Student: The site features a glutamine on a strand of the target, an RNA-binding protein from Eubacteriales. The target reads: MVIYEQGGLVKSLSGHDKNEIFVILREEGEYLYLADGKTRTSDKPKRKNKKHVQIIHVKKEELNQKLVQGLPVTDVEIKTFIRHFKREN

The starting minibinder reads: MKLKLSEEELDKLVDAAVDFLIEEYGEEFNYEYSDAVGTVFAYLEKNYEEKRGVDIDLGEYDDPEDFDEEELAAYKYIDKYHEEIIELVLEKLN

Modelled complex:
Amino acid sequence: MVIYEQGGLVKSLSGHDKNEIFVILREEGEYLYLADGKTRTSDKPKRKNKKHVQIIHVKKEELNQKLVQGLPVTDVEIKTFIRHFKREN
Amino acid sequence: MKLKLSEEELDKLVDAAVDFLIEEYGEEFNYEYSDAVGTVFAYLEKNYEEKRGVDIDLGEYDDPEDFDEEELAAYKYIDKYHEEIIELVLEKLN
């Protein structure tokens, strides 16, 4: 059962990025690789323990499809998704 | 280990985490283990801070090997109760 879905959102619960929102690029063991398309780009994601995030059950289907297929995602796509989510929530 | 989570503290912590998750996702949400992981960790961290009179932020570092002595003690305390409390939280939510 996949909970930390690629293309889904999380909110940071701790650290200097507390309350920031990220897109999940991939899951690896206890860790997630996260990007916001700004300071944490798709090429240089932030590695963060699952214990320090809260799942936001919102997923961008287009990003999910690309990430699952191993296709590249852009920082613009990531930034746009997060900005759109913030405007509606 | 000298610092322990009392039954009263455990009950209050479980109730607080349940309330937070219901506010976040709703009463009719189908909760999974992963939904409670971060919330329970954060509440245990707060409990440790209150009992020790310290201000810590374990999420500042990725790995426990980078923790100072107080941070490592907090991590071990939290780790001791983390899974049990998640299970209790999920029982009340589901």

How does it meet that glutamine?

Tutor: The binder's Y25, T39 and D35 backbone hydrogen-bond to it, at target position Q54. Every structure and outcome here is a model's prediction, plausible but unverified. Substituted residues are always the binder's, and their partners the target's.

Student: F20 grazes Q54, and E32 rests against M1. Is there any binding penalty from F20L with E32L?

Tutor: Yes, a predicted penalty. L32 has no steady partner, and L20 meets the target's K38 in a different pose. Either substitution could cause that shift.

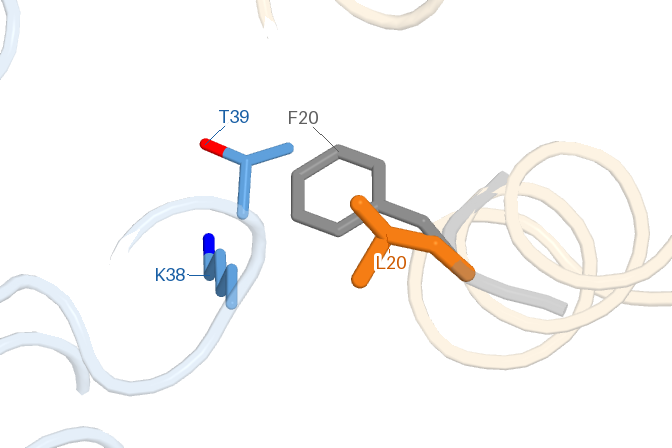
F20L near target K38 and T39, with the old binder laid onto the new pose, the old side chain gray, the new one orange and target residues blue. Dashes in these pictures mark polar contacts in a single prediction; the text follows the consensus of the predictions, so the two can differ.

Student: V37 packs against K51, and E60 hydrogen-bonds to the H16 backbone. Do V37A and E60D improve the fit?

Tutor: No, predicted binding worsens greatly, with no reliable pose. Both side chains shorten, so they may fall short of their partners.

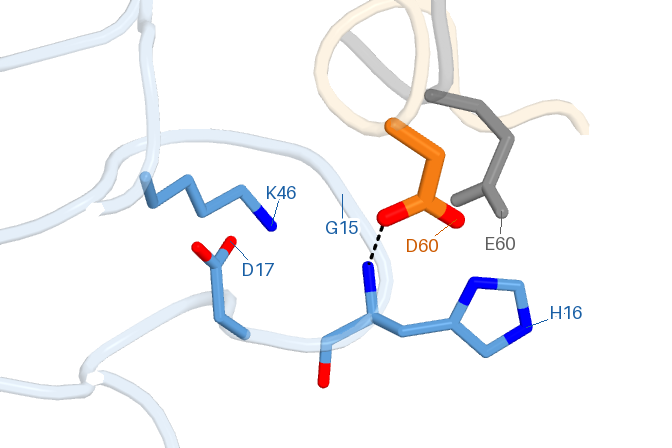
E60D beside target G15, H16, D17 and K46.

Student: L21 brushes Q54, and H82 lies against K51. If built, would a mutant with L21N and H82E beat the starting design?

Tutor: Probably not; it would fall far short, and its placement is uncertain. Glutamate beside lysine sounds attractive, but replacing leucine with asparagine may unsettle the first helix.

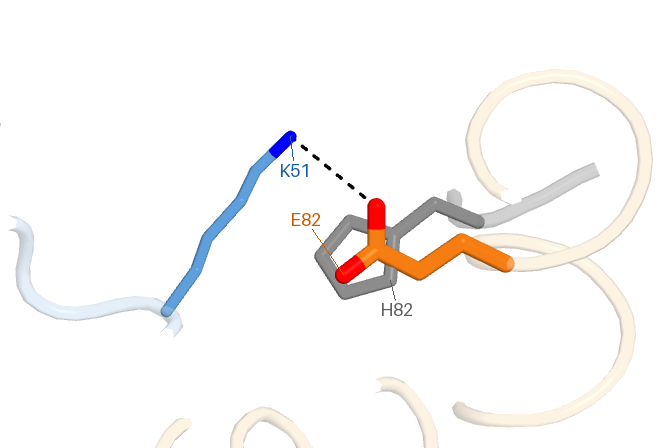
H82E beside target K51.

Student: Y25 bonds to Q54 and the I55 backbone and leans on H57, while D35 bonds to Q54 and H57. Is binding diminished with Y25W and D35E?

Tutor: Yes, severely in the prediction, and no convincing pose emerges. Tryptophan lacks tyrosine's hydroxyl and glutamate is longer than aspartate, so either could disrupt this network.

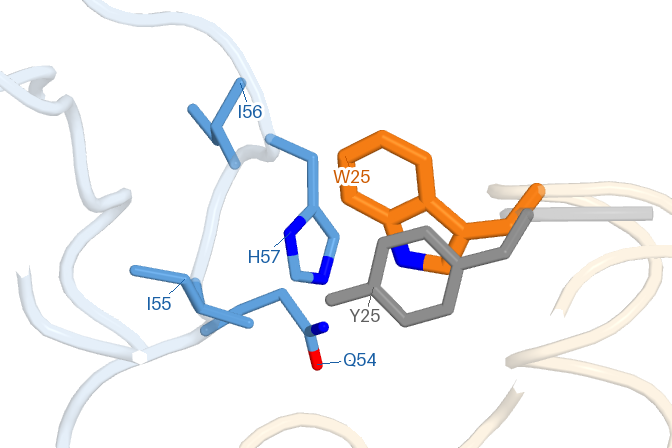
Y25W beside target Q54, I55, I56 and H57.

Student: F29 packs against H57, and L58 skims H52. Do F29V and L58I carry a penalty?

Tutor: A large one is predicted, with no dependable pose. Valine may cover H57 less well than a ring, though the isoleucine could also strain its loop.

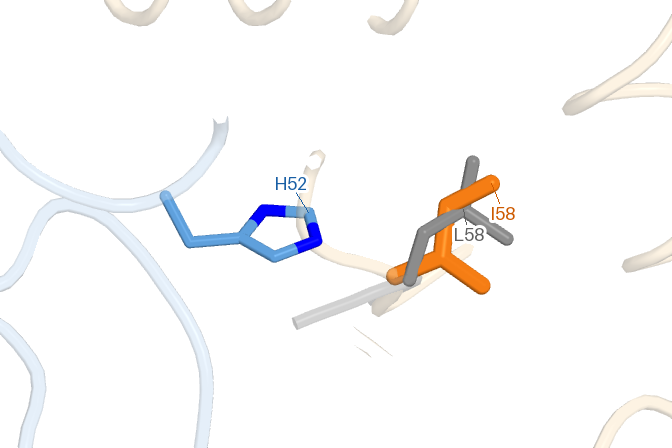
L58I near target H52, with the mutant laid onto the earlier design's pose.

Student: V37 touches K51, while A73 has no steady partner. Do V37I and A73E improve complementarity?

Tutor: Yes, predicted binding improves, making this the best design so far. I37 still packs against K51, perhaps covering more of the lysine's hydrocarbon stem. E73 makes no steady contact, but its charge could complement this lysine-rich site, so the credit is unclear.

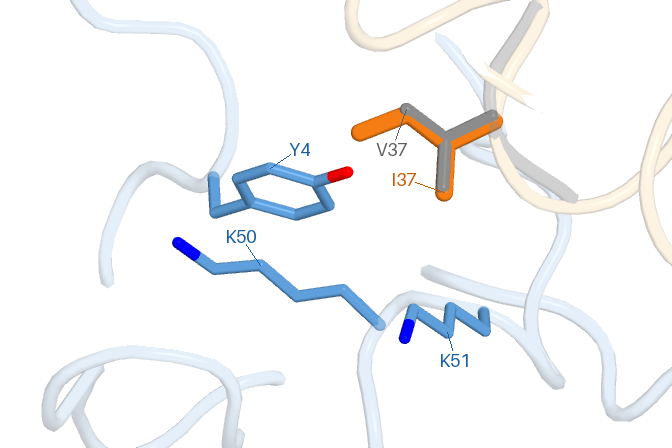
V37I among target Y4, K50 and K51.

Student: Y33 has no lasting target contact, and F41 lies against K51 and H52. Would adding Y33E and F41Y beat the best design so far?

Tutor: Probably not; it would fall short. Y41 keeps both partners and E33 finds none, while the binder's Y75 loses its hydrogen bond to K51. That loss might matter, or Y33 might support the binder's fold.

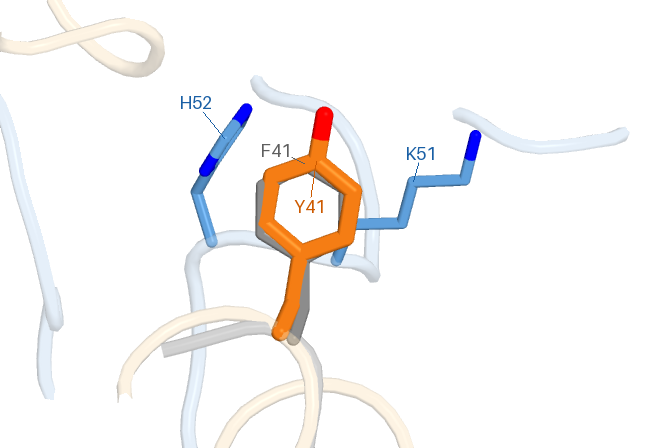
F41Y beside target K51 and H52.

Student: Y25 holds Q54, I55 and H57, and F29 also touches H57. Do Y25S and F29N diminish binding?

Tutor: Yes, sharply by prediction, leaving no trustworthy pose. Small polar side chains probably cannot replace the surface those rings offer H57.

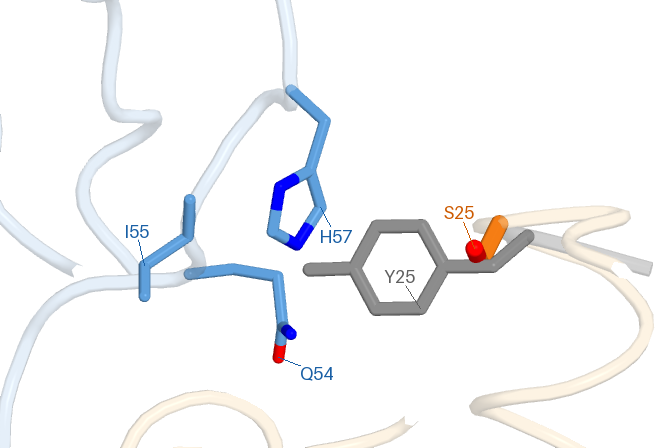
Y25S near target Q54, I55 and H57, with the mutant laid onto the earlier design's pose.

Student: E32 now rests on M1 and I3, and E60 bonds to the H16 backbone. Is there a cost to E32K with E60I?

Tutor: Yes, a heavy predicted cost, and the binder has no clear placement. Isoleucine's side chain cannot hydrogen-bond, and trading away these acids may weaken attraction to a basic site.

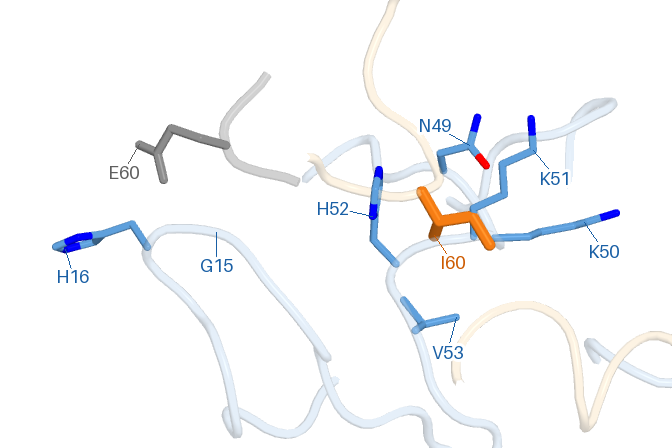
E60I near target G15, H16 and K50 to H52, with the mutant laid onto the earlier design's pose.

Student: S34 packs against I3 and Y4, and I37 against K51. Do S34D and I37Y make a better match?

Tutor: No, modelled binding is far worse. D34 keeps its partners, Y37 bonds to the target's E30 and K51 and packs against K50 and K51, and the binder's E24 gains a salt bridge to K11. However, the binder's Y75 and H82 both lose K51. Tyrosine may crowd that lysine, or aspartate may pay for burying its charge.

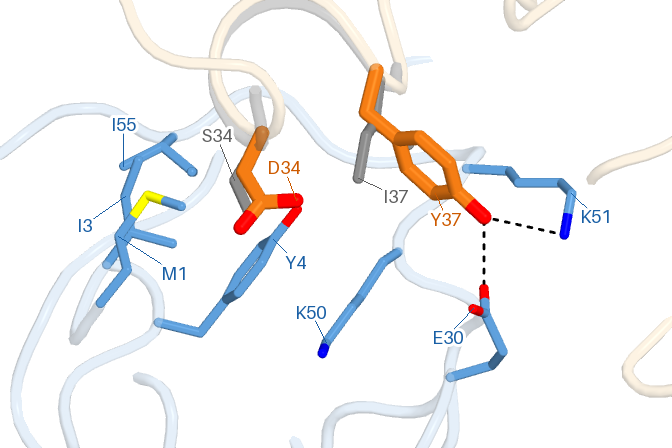
I37Y and S34D among target I3, Y4, E30, K50 and K51.

Student: D57 bonds to the G15 backbone, and L58 barely reaches H52. Would a mutant with D57N and L58Q come out ahead?

Tutor: Probably not; it is predicted to bind less well. N57 loses its contact, and Q58 bonds to G15 backbone to backbone. The binder's E60 pairs with K46 but approaches the like-charged D17. Binder D62 packs against target Y31, while binder D63 and Y75 lose their bonds to Y31 and K51. The loop seems to rearrange, giving up more than it gains.

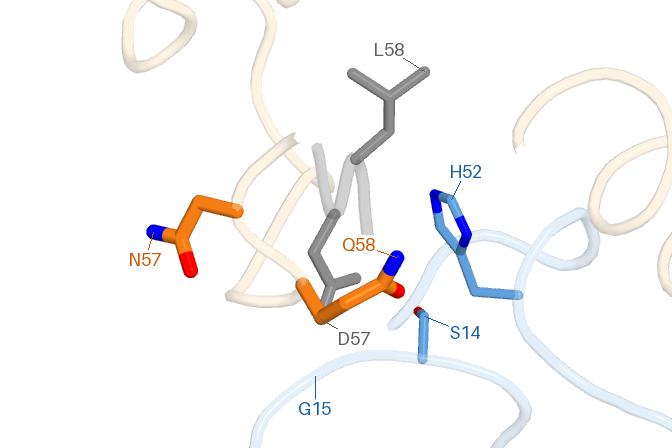
D57N and L58Q near target S14, G15 and H52.

Student: E24 has no steady partner, and F41 sits against K51 and H52. Is binding diminished with E24I and F41Y?

Tutor: No, it is predicted to be enhanced, and this becomes the best design so far. I24 packs against Q54, plausibly sheltering its hydrogen bonds from water. Y41 keeps its partners, and the binder's Y75 again loses its bond to K51, so that bond appears dispensable. Since F41Y also featured in a losing mutant, its companion substitution probably matters.

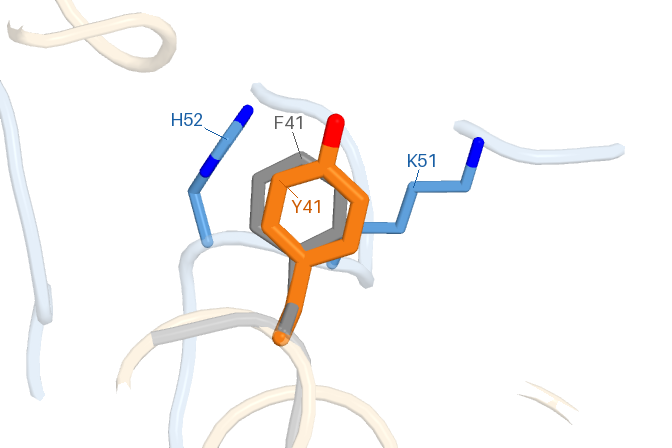
F41Y next to target K51 and H52.

Student: F29 leans on H57, and D35 bonds to Q54 and H57. Any penalty from F29Y with D35G?

Tutor: Yes, a steep computed penalty, with no credible pose. Glycine removes the carboxylate that can bond to H57 and may loosen the second helix, though Y29 could contribute too.

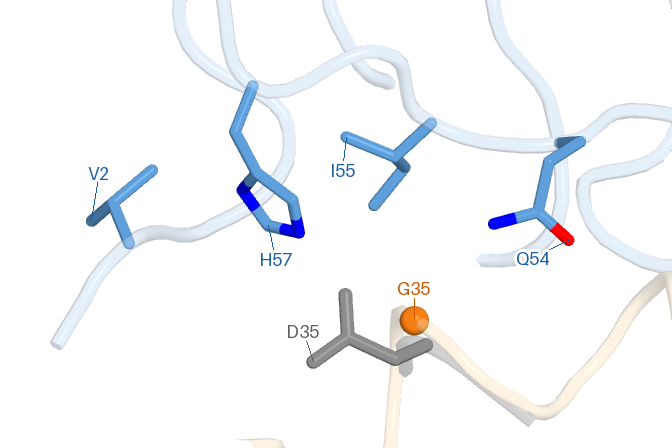
D35G near target V2, Q54, I55 and H57.

Student: Suppose F29Y, at the H57 contact, comes with E32A, at the M1 contact. Does the interface improve?

Tutor: No, predicted binding worsens greatly. Y29 packs against H57 and adds a hydrogen bond to it, while A32 has no steady contact. Losing M1 may matter, but the contacts don't readily explain so large a drop.

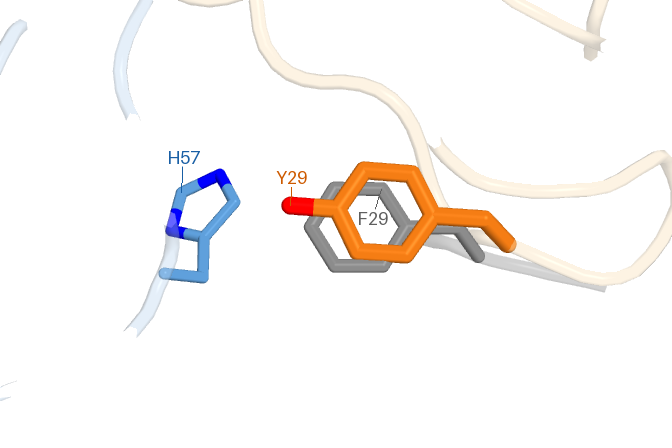
F29Y beside target H57.

Student: D35 bonds to Q54 and H57, while G38 lightly touches L13, K50, K51, V53 and Q54. Would D35E with G38A outdo the best design so far?

Tutor: Probably not; it would trail badly, with no settled pose. Even a methyl group may crowd position 38, but D35E has appeared in another poor mutant, so neither can be singled out.

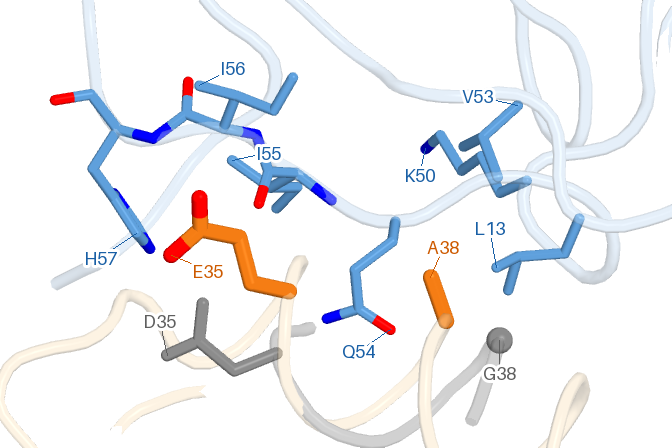
G38A and D35E near target L13, K50, V53, Q54 and H57, with the mutant laid onto the earlier design's pose.

Student: E32 touches M1, and S34 touches Y4. Do E32Q and S34A weaken binding?

Tutor: No, the prediction is stronger binding, so both are carried forward. Q32 packs against I3, and A34 against I3 and Y4. Alanine favors helices, and shedding a hydroxyl and a charge may suit this largely nonpolar patch.

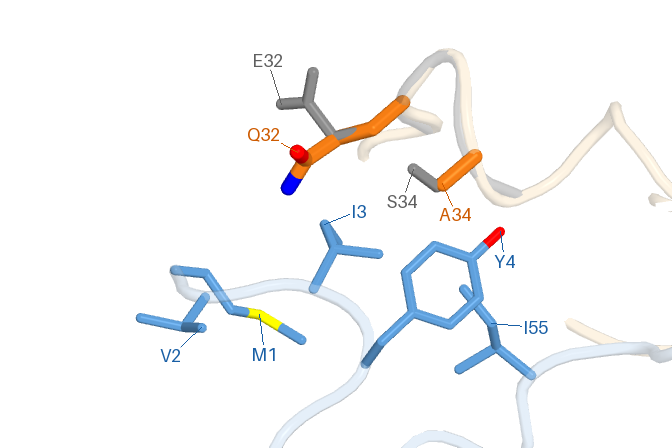
S34A and E32Q beside target M1, I3 and Y4.

Student: G38 sits close to L13 and the stretch from K50 to Q54, and E60 bonds to the H16 backbone. Is there a penalty for G38L with E60S?

Tutor: Yes, a large predicted one, without a reliable pose. Leucine probably cannot fit where the helix approaches so closely, and serine may not reach H16.

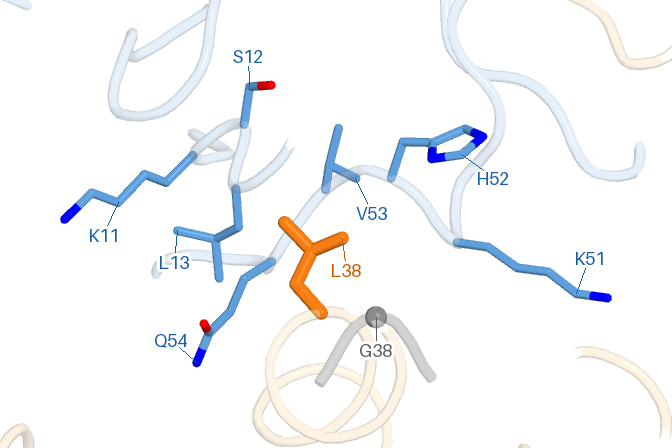
G38L among target L13, K51, H52, V53 and Q54.

Student: Which design is best overall?

Tutor: The one carrying E24I, E32Q, S34A, V37I, F41Y and A73E. It is predicted to bind far better than the start, with a confidently modelled interface in which the binder's D63 also forms a salt bridge to R47. It reads: MKLKLSEEELDKLVDAAVDFLIEIYGEEFNYQYADAIGTVYAYLEKNYEEKRGVDIDLGEYDDPEDFDEEELEAYKYIDKYHEEIIELVLEKLN

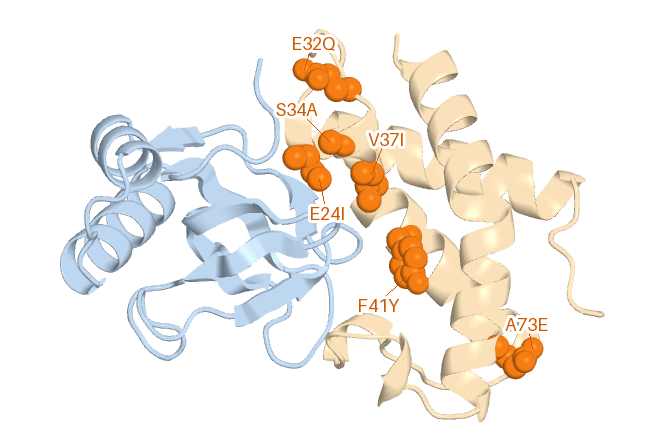
The final complex, with the target pale blue, the binder pale orange and side chains that differ from the start as orange spheres.

Student: What does this target want from a binder?

Tutor: Substitutions came in pairs, so individual preferences are inferences. Around the target's Q54, I55 and H57, the predictions favor hydrogen bonds from binder Y25, D35 and T39, flanked by nonpolar I24 and F29. They favor isoleucine at 37 against K51, an aromatic ring at 41 against K51 and H52, and uncharged Q32 and A34 at the target's I3 and Y4. The binder's acidic D57, E60, D62 and D63 suit the G15 and H16 backbone, Y31 and R47.

They disfavor adding a side chain at G38, changing the length of D35 or E60, replacing Y25 or F29, and combining a bulky ring at 37 with a charge at 34. An extra hydrogen bond alone does not guarantee better predicted binding.